User: The target is a GIY-YIG nuclease family protein from Alphaproteobacteria: MPAGVKASATGASKSKRKKVSAAEHEAAVADIKRHMEDYVLHPPSWRNYRSALPLKWQHVDFNRTSRALVPKKPGLYAFAVQPPHADFPPSSWLFYVGEVGATGSEKRTLWQRYKEYLNELEESIRAKVGTFIYRYRGYVRFYYCELDPAANDLKAMEMMLISALWPDGNINDFDADVARIRRAFS

The starting design is a 70-residue minibinder: GKEENRRILREELENIADQAKRKYRMLVKLVKESIENGGSDRELGFIVQIFLQMMQRLKVQALLALDKYG

What does the site look like?

Expert: All structures and binding effects here come from computation, not measurement. The binder has two helices. Its first helix and the early part of its second meet a largely nonpolar target patch formed by Trp166, Val178, Ile181, Ala184 and Phe185. The second helix continues past the target's Trp93 and Asp168 to Val81, Pro83, Tyr136 and Tyr139. Each mutant is compared with the incumbent, the best design so far.

User: What does E33Y+L52M do?

Expert: The pair is expected to reduce affinity. Neither binder residue, Glu33 in the first helix or Leu52 in the second, touches the target consistently at the start. The mutant cannot be placed reliably, so contacts don't explain the loss.

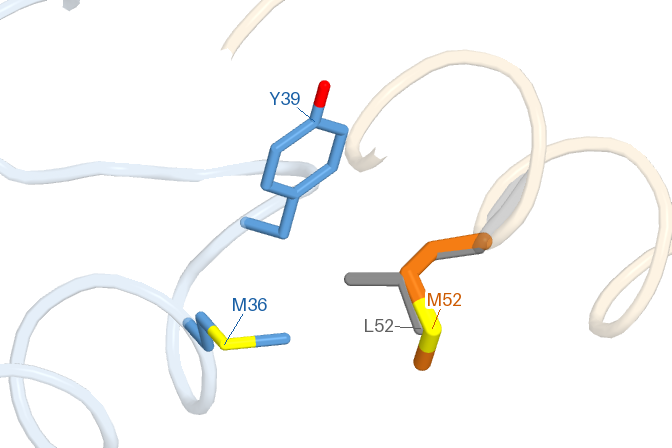
L52M overlaid on the incumbent's pose, with the old side chain gray, the new one orange, and target Met36 and Tyr39 blue. In every panel, a dashed line is a polar contact in that particular model; only those that persist from model to model count as bonds in the text.

User: And L64R?

Expert: A large drop in affinity is predicted. The binder's Leu64, late in the second helix, rests against target Val81, Pro83, Tyr136 and Tyr139. The mutant's placement is uncertain, but a charged arginine probably suits these nonpolar and aromatic neighbors poorly.

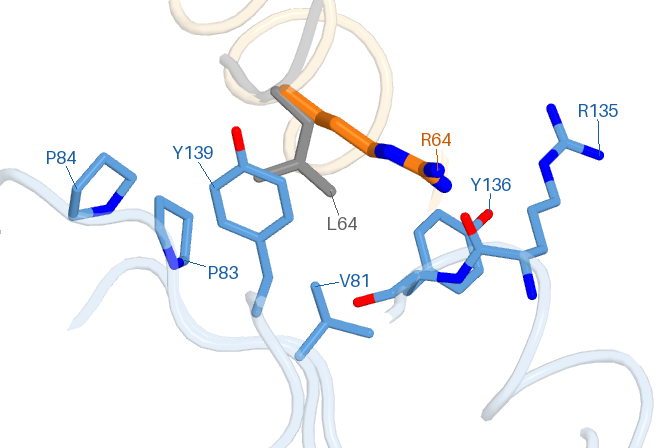
L64R overlaid on the incumbent's pose, near target Val81, Pro83, Tyr136 and Tyr139.

User: How does F51V fare?

Expert: It is expected to reduce affinity sharply. The binder's Phe51 lies against target Phe185. No dependable pose emerges for the mutant, though valine may be too short to replace that contact between aromatic rings.

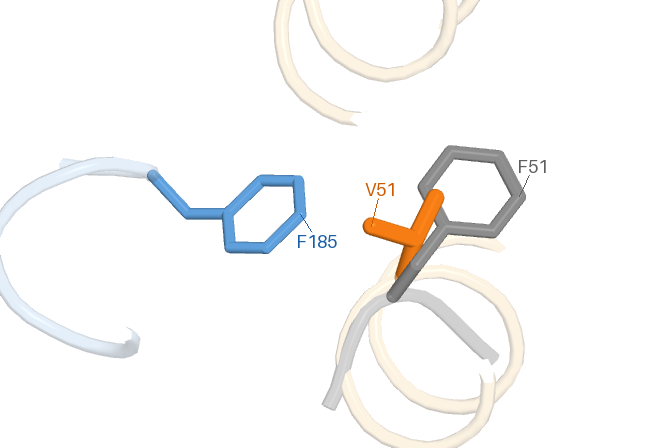
F51V superimposed on the incumbent's pose, beside target Phe185.

User: What about E36D+M54E?

Expert: Predicted affinity falls. The binder's Glu36 has no stable target contact, whereas its Met54 touches target Phe185. A carboxylate beside that ring is a plausible cost, but the mutant's pose is unresolved and neither substitution is tested alone.

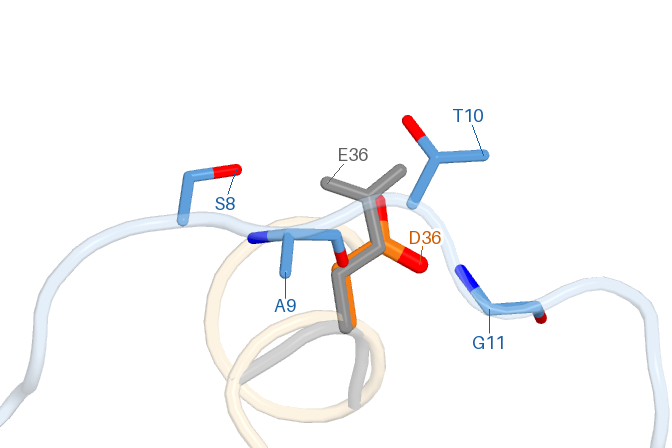
E36D overlaid on the incumbent's pose, with target Ser8, Ala9, Thr10 and Gly11.

User: What happens with F46I?

Expert: This substitution is expected to enhance affinity, and the mutant becomes the incumbent. Phe46, early in the binder's second helix, contacts target Trp166 and Val178. Isoleucine keeps both and adds target Ile181 as the binder shifts position. Its compact, branched side chain may fit this nonpolar patch better than the ring does.

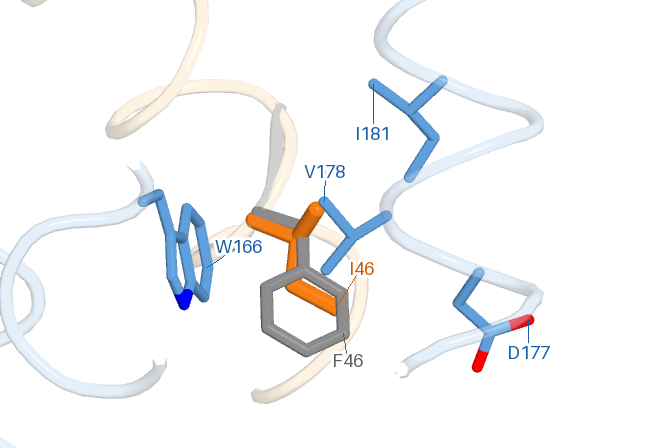
F46I with the old binder laid onto the new pose, near target Trp166, Val178 and Ile181.

User: And R57G?

Expert: Affinity is expected to decline. The binder's Arg57 leans on target Trp93 and forms a salt bridge with Asp168, although it is close to the target's positively charged Arg135. Glycine only grazes Trp93. Elsewhere, binder Gln49 gains target Val40, but binder Ile50, Val60 and Asp67 lose their packing against target Val178, Pro83 and Tyr139, respectively. Removing the side chain probably costs contact surface, and glycine may also loosen the helix.

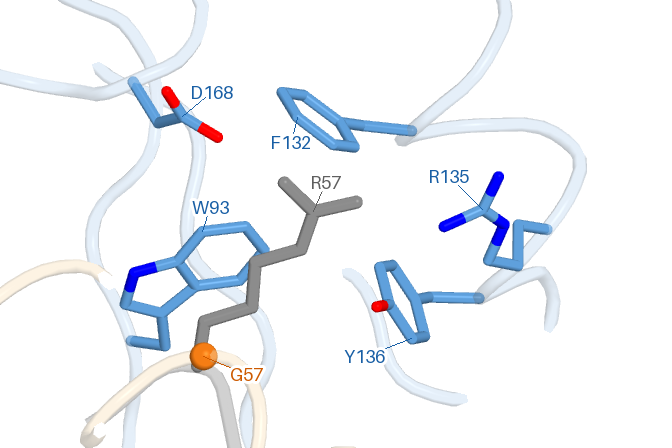
R57G with target Trp93, Arg135 and Asp168.

User: What does Q49I+L64I do?

Expert: Together they are expected to enhance affinity, and both join F46I in the incumbent. The binder's Gln49 hydrogen-bonds to the backbone of target Leu41 and touches His42 and Trp166, while Ile49 keeps only Trp166. At binder position 64, isoleucine retains target Tyr139 but gives up Val81, Pro83 and Tyr136 in this model. Binder Lys23 gains contact with target Phe185, and binder Arg57 loses its salt bridge. These contacts don't readily explain the gain, and neither substitution can be credited alone.

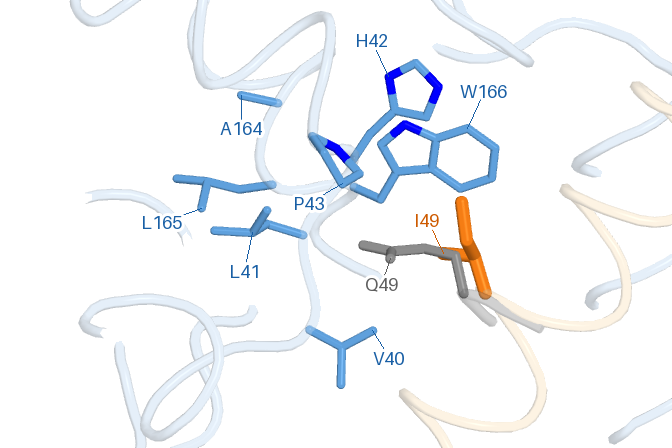
Q49I with target Leu41, His42 and Trp166.

User: How about K23V+R57Q?

Expert: The prediction is a steep loss of affinity. Val23, in the binder's first helix, still touches target Phe185 but lacks lysine's hydrogen bond to that residue's backbone. Binder Gln57 stays against target Trp93 and trades a hydrogen bond with Tyr136 for one with Asp168.

Binder Gln53 gains a hydrogen bond to target Arg182, while binder Ile47, Gln56 and Val60 lose contacts with target Phe185, Ser91 and Trp93, respectively. The disturbance seems to spread along the interface, though either substitution could be responsible.

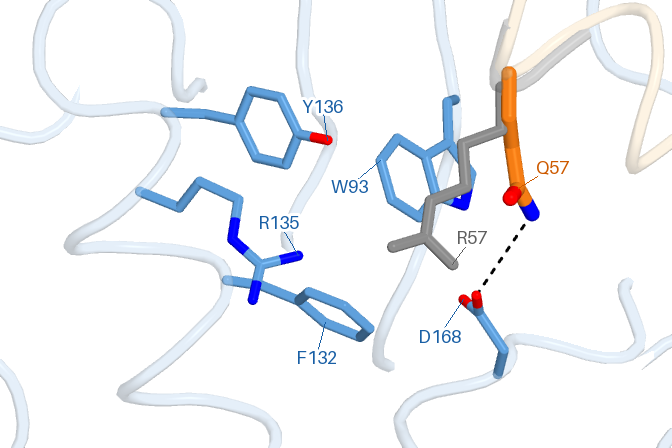
R57Q with target Trp93, Arg135, Tyr136 and Asp168.

User: And M26R?

Expert: It is expected to reduce affinity. Met26, in the binder's first helix, covers target Ala184 and Phe185. Arginine keeps only Phe185, and binder Lys23 no longer rests against that residue. Binder Gln53 gains a hydrogen bond to target Arg182 and binder Arg57 regains its salt bridge, but these apparently don't offset the poorer nonpolar fit.

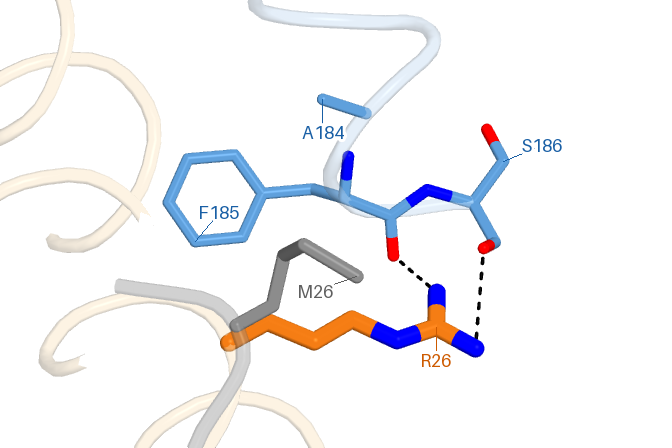
M26R with target Ala184, Phe185 and Ser186.

User: What comes of E43I?

Expert: Higher affinity is predicted, so the incumbent takes on this substitution. Glu43, near the start of the binder's second helix, forms a salt bridge with target Arg180, whereas isoleucine sits against target Asp177. Removing a negative charge near that aspartate, while adding close packing, may be worth more than the salt bridge.

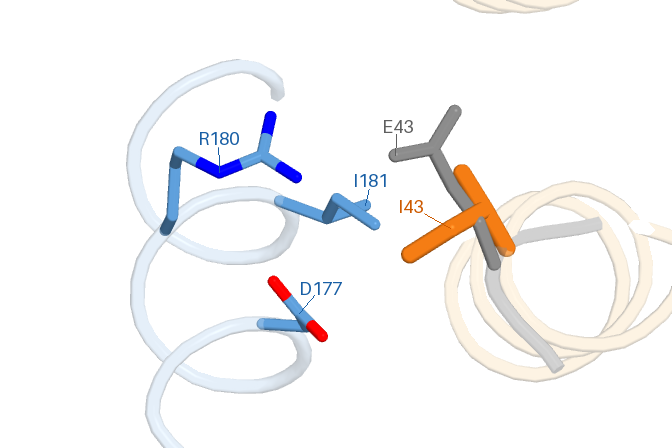
E43I with target Asp177, Arg180 and Ile181.

User: What about V60Y?

Expert: It is expected to reduce affinity greatly. Tyrosine touches the same target residues as the binder's Val60: Val81, Pro83, Ser92 and Trp93. However, binder Gln53 loses its hydrogen bond to the backbone of target Leu165, and binder Gln56 loses those to target Ser91 and Ser92, settling against Trp93. Binder Arg57 gains a backbone hydrogen bond to target Tyr136 but approaches the target's like-charged Lys128. The bulky ring probably pushes the helix out of alignment with its polar partners.

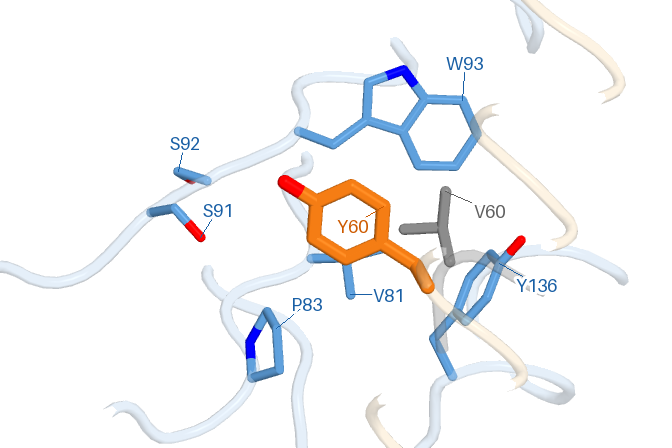
V60Y with target Val81, Pro83, Ser91, Ser92 and Trp93.

User: And I46D+Q61L?

Expert: Modelled affinity drops substantially. In the incumbent, binder Ile46 contacts target Trp166, Val178 and Ile181, and binder Gln61 hydrogen-bonds to target Tyr136. Aspartate would bring charge to a nonpolar patch, and leucine cannot make that hydrogen bond. Either could matter, and the mutant has no trustworthy pose to consult.

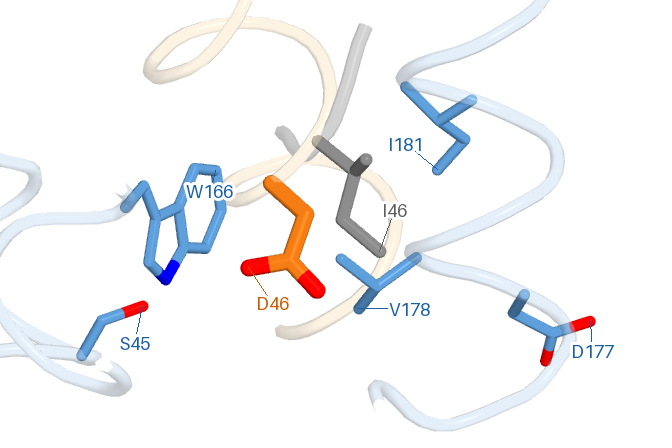
I46D overlaid on the incumbent's pose, near target Trp166, Asp177, Val178 and Ile181.

User: How does K23A+I47F compare?

Expert: This pair is expected to reduce affinity. Binder Ala23 loses lysine's hydrogen bond and scarcely reaches target Phe185. Binder Ile47 touches target Ile181 and Phe185, but phenylalanine keeps only Ile181. Binder Leu30 and Met54 also part from target Ala184 and Phe185, respectively. A looser enclosure of Phe185 is the likely cost, with each substitution's share unknown.

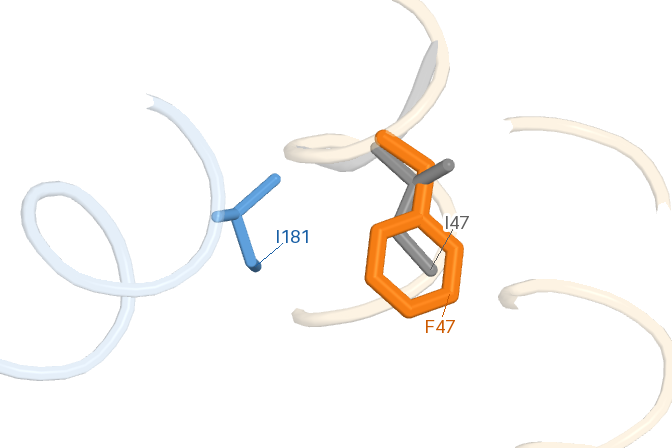
I47F with the old binder laid onto the new pose, beside target Ile181.

User: What does K68W do?

Expert: Lower affinity is expected. Lys68, near the binder's C-terminus, lies along target Tyr139, which tryptophan only brushes. Binder Val60 also loses contact with target Trp93. The rigid ring may be unable to settle where the flexible lysine does.

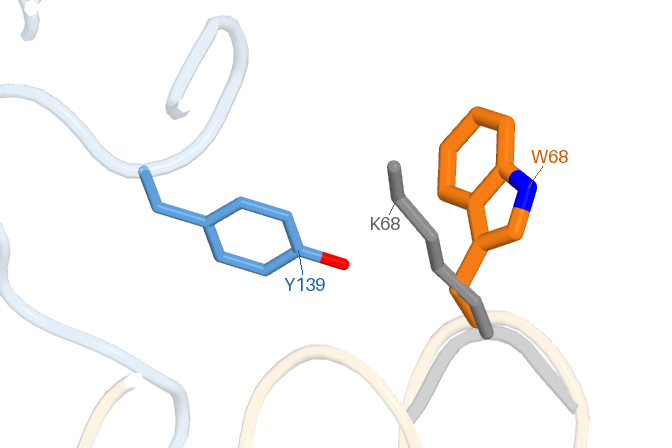
K68W with target Tyr139.

User: And I49R?

Expert: The substitution is expected to reduce affinity. In the current incumbent, binder Ile49 touches target His42 and Trp166. Arginine keeps both, adds target Leu41 and hydrogen-bonds to the backbone of target Ala164. Meanwhile, binder Gln53 loses its hydrogen bond to the backbone of target Val40, and binder Lys59 leaves target Ser91. Those losses, perhaps with the cost of partly burying a charge, seem to outweigh the local gains.

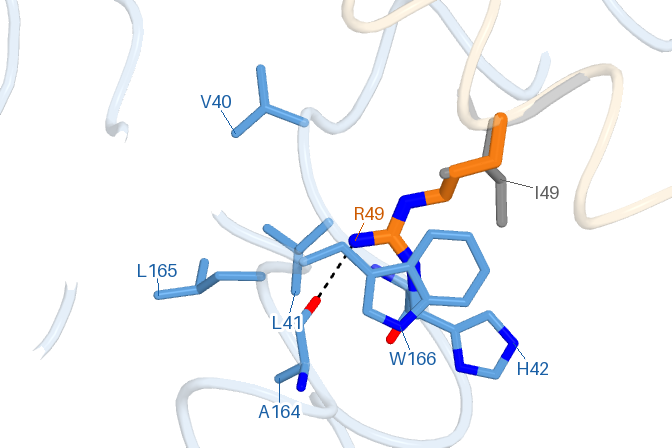
I49R with the old binder laid onto the new pose, near target Leu41, His42, Ala164 and Trp166.

User: Which design ranks highest overall?

Expert: The incumbent carrying E43I+F46I+Q49I+L64I does. Its interface is modelled with confidence, and its predicted affinity is far above that of the start.

Its sequence is: GKEENRRILREELENIADQAKRKYRMLVKLVKESIENGGSDRILGIIVIIFLQMMQRLKVQALIALDKYG

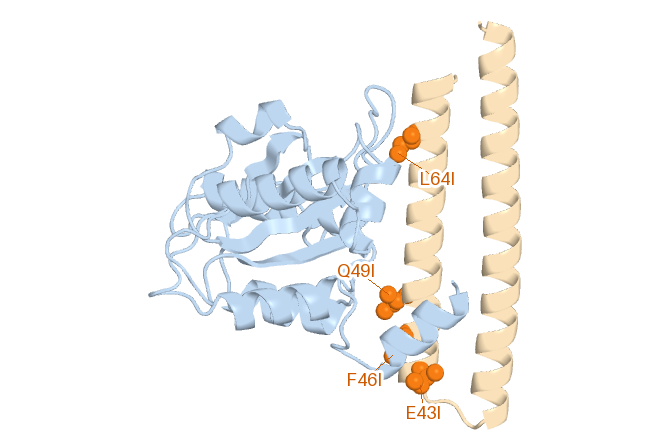
The whole final complex, with the target pale blue, the binder pale orange, and side chains that differ from the start as orange spheres.

User: What does this target want from a binder?

Expert: The predictions favor a nonpolar enclosure for target Phe185, built from binder Met26, Leu27, Leu30, Ile47, Ile50, Phe51 and Met54, with Lys23 hydrogen-bonding to the target backbone. Nearby, they favor isoleucine at binder positions 43 and 46, facing target Asp177 and the Trp166 patch. Isoleucines at binder positions 49 and 64 are supported only as a pair.

Along the binder's second helix, the favored design uses Gln53 and Gln56 for hydrogen bonds to the target backbone, and Arg57 and Gln61 for bonds to target Tyr136. It keeps a small Val60 against target Trp93, and sets Ile64, Asp67 and Lys68 around target Tyr139.

The predictions disfavor arginine at binder positions 26, 49 and 64, bulky rings at 60 and 68, and shrinking Phe51 to valine or Arg57 to glycine. Acidic residues at 46 and 54 also look unfavorable, though each appears only in a double mutant. An added salt bridge or hydrogen bond does not by itself raise predicted affinity, so a substitution is best judged by its effect on the whole interface.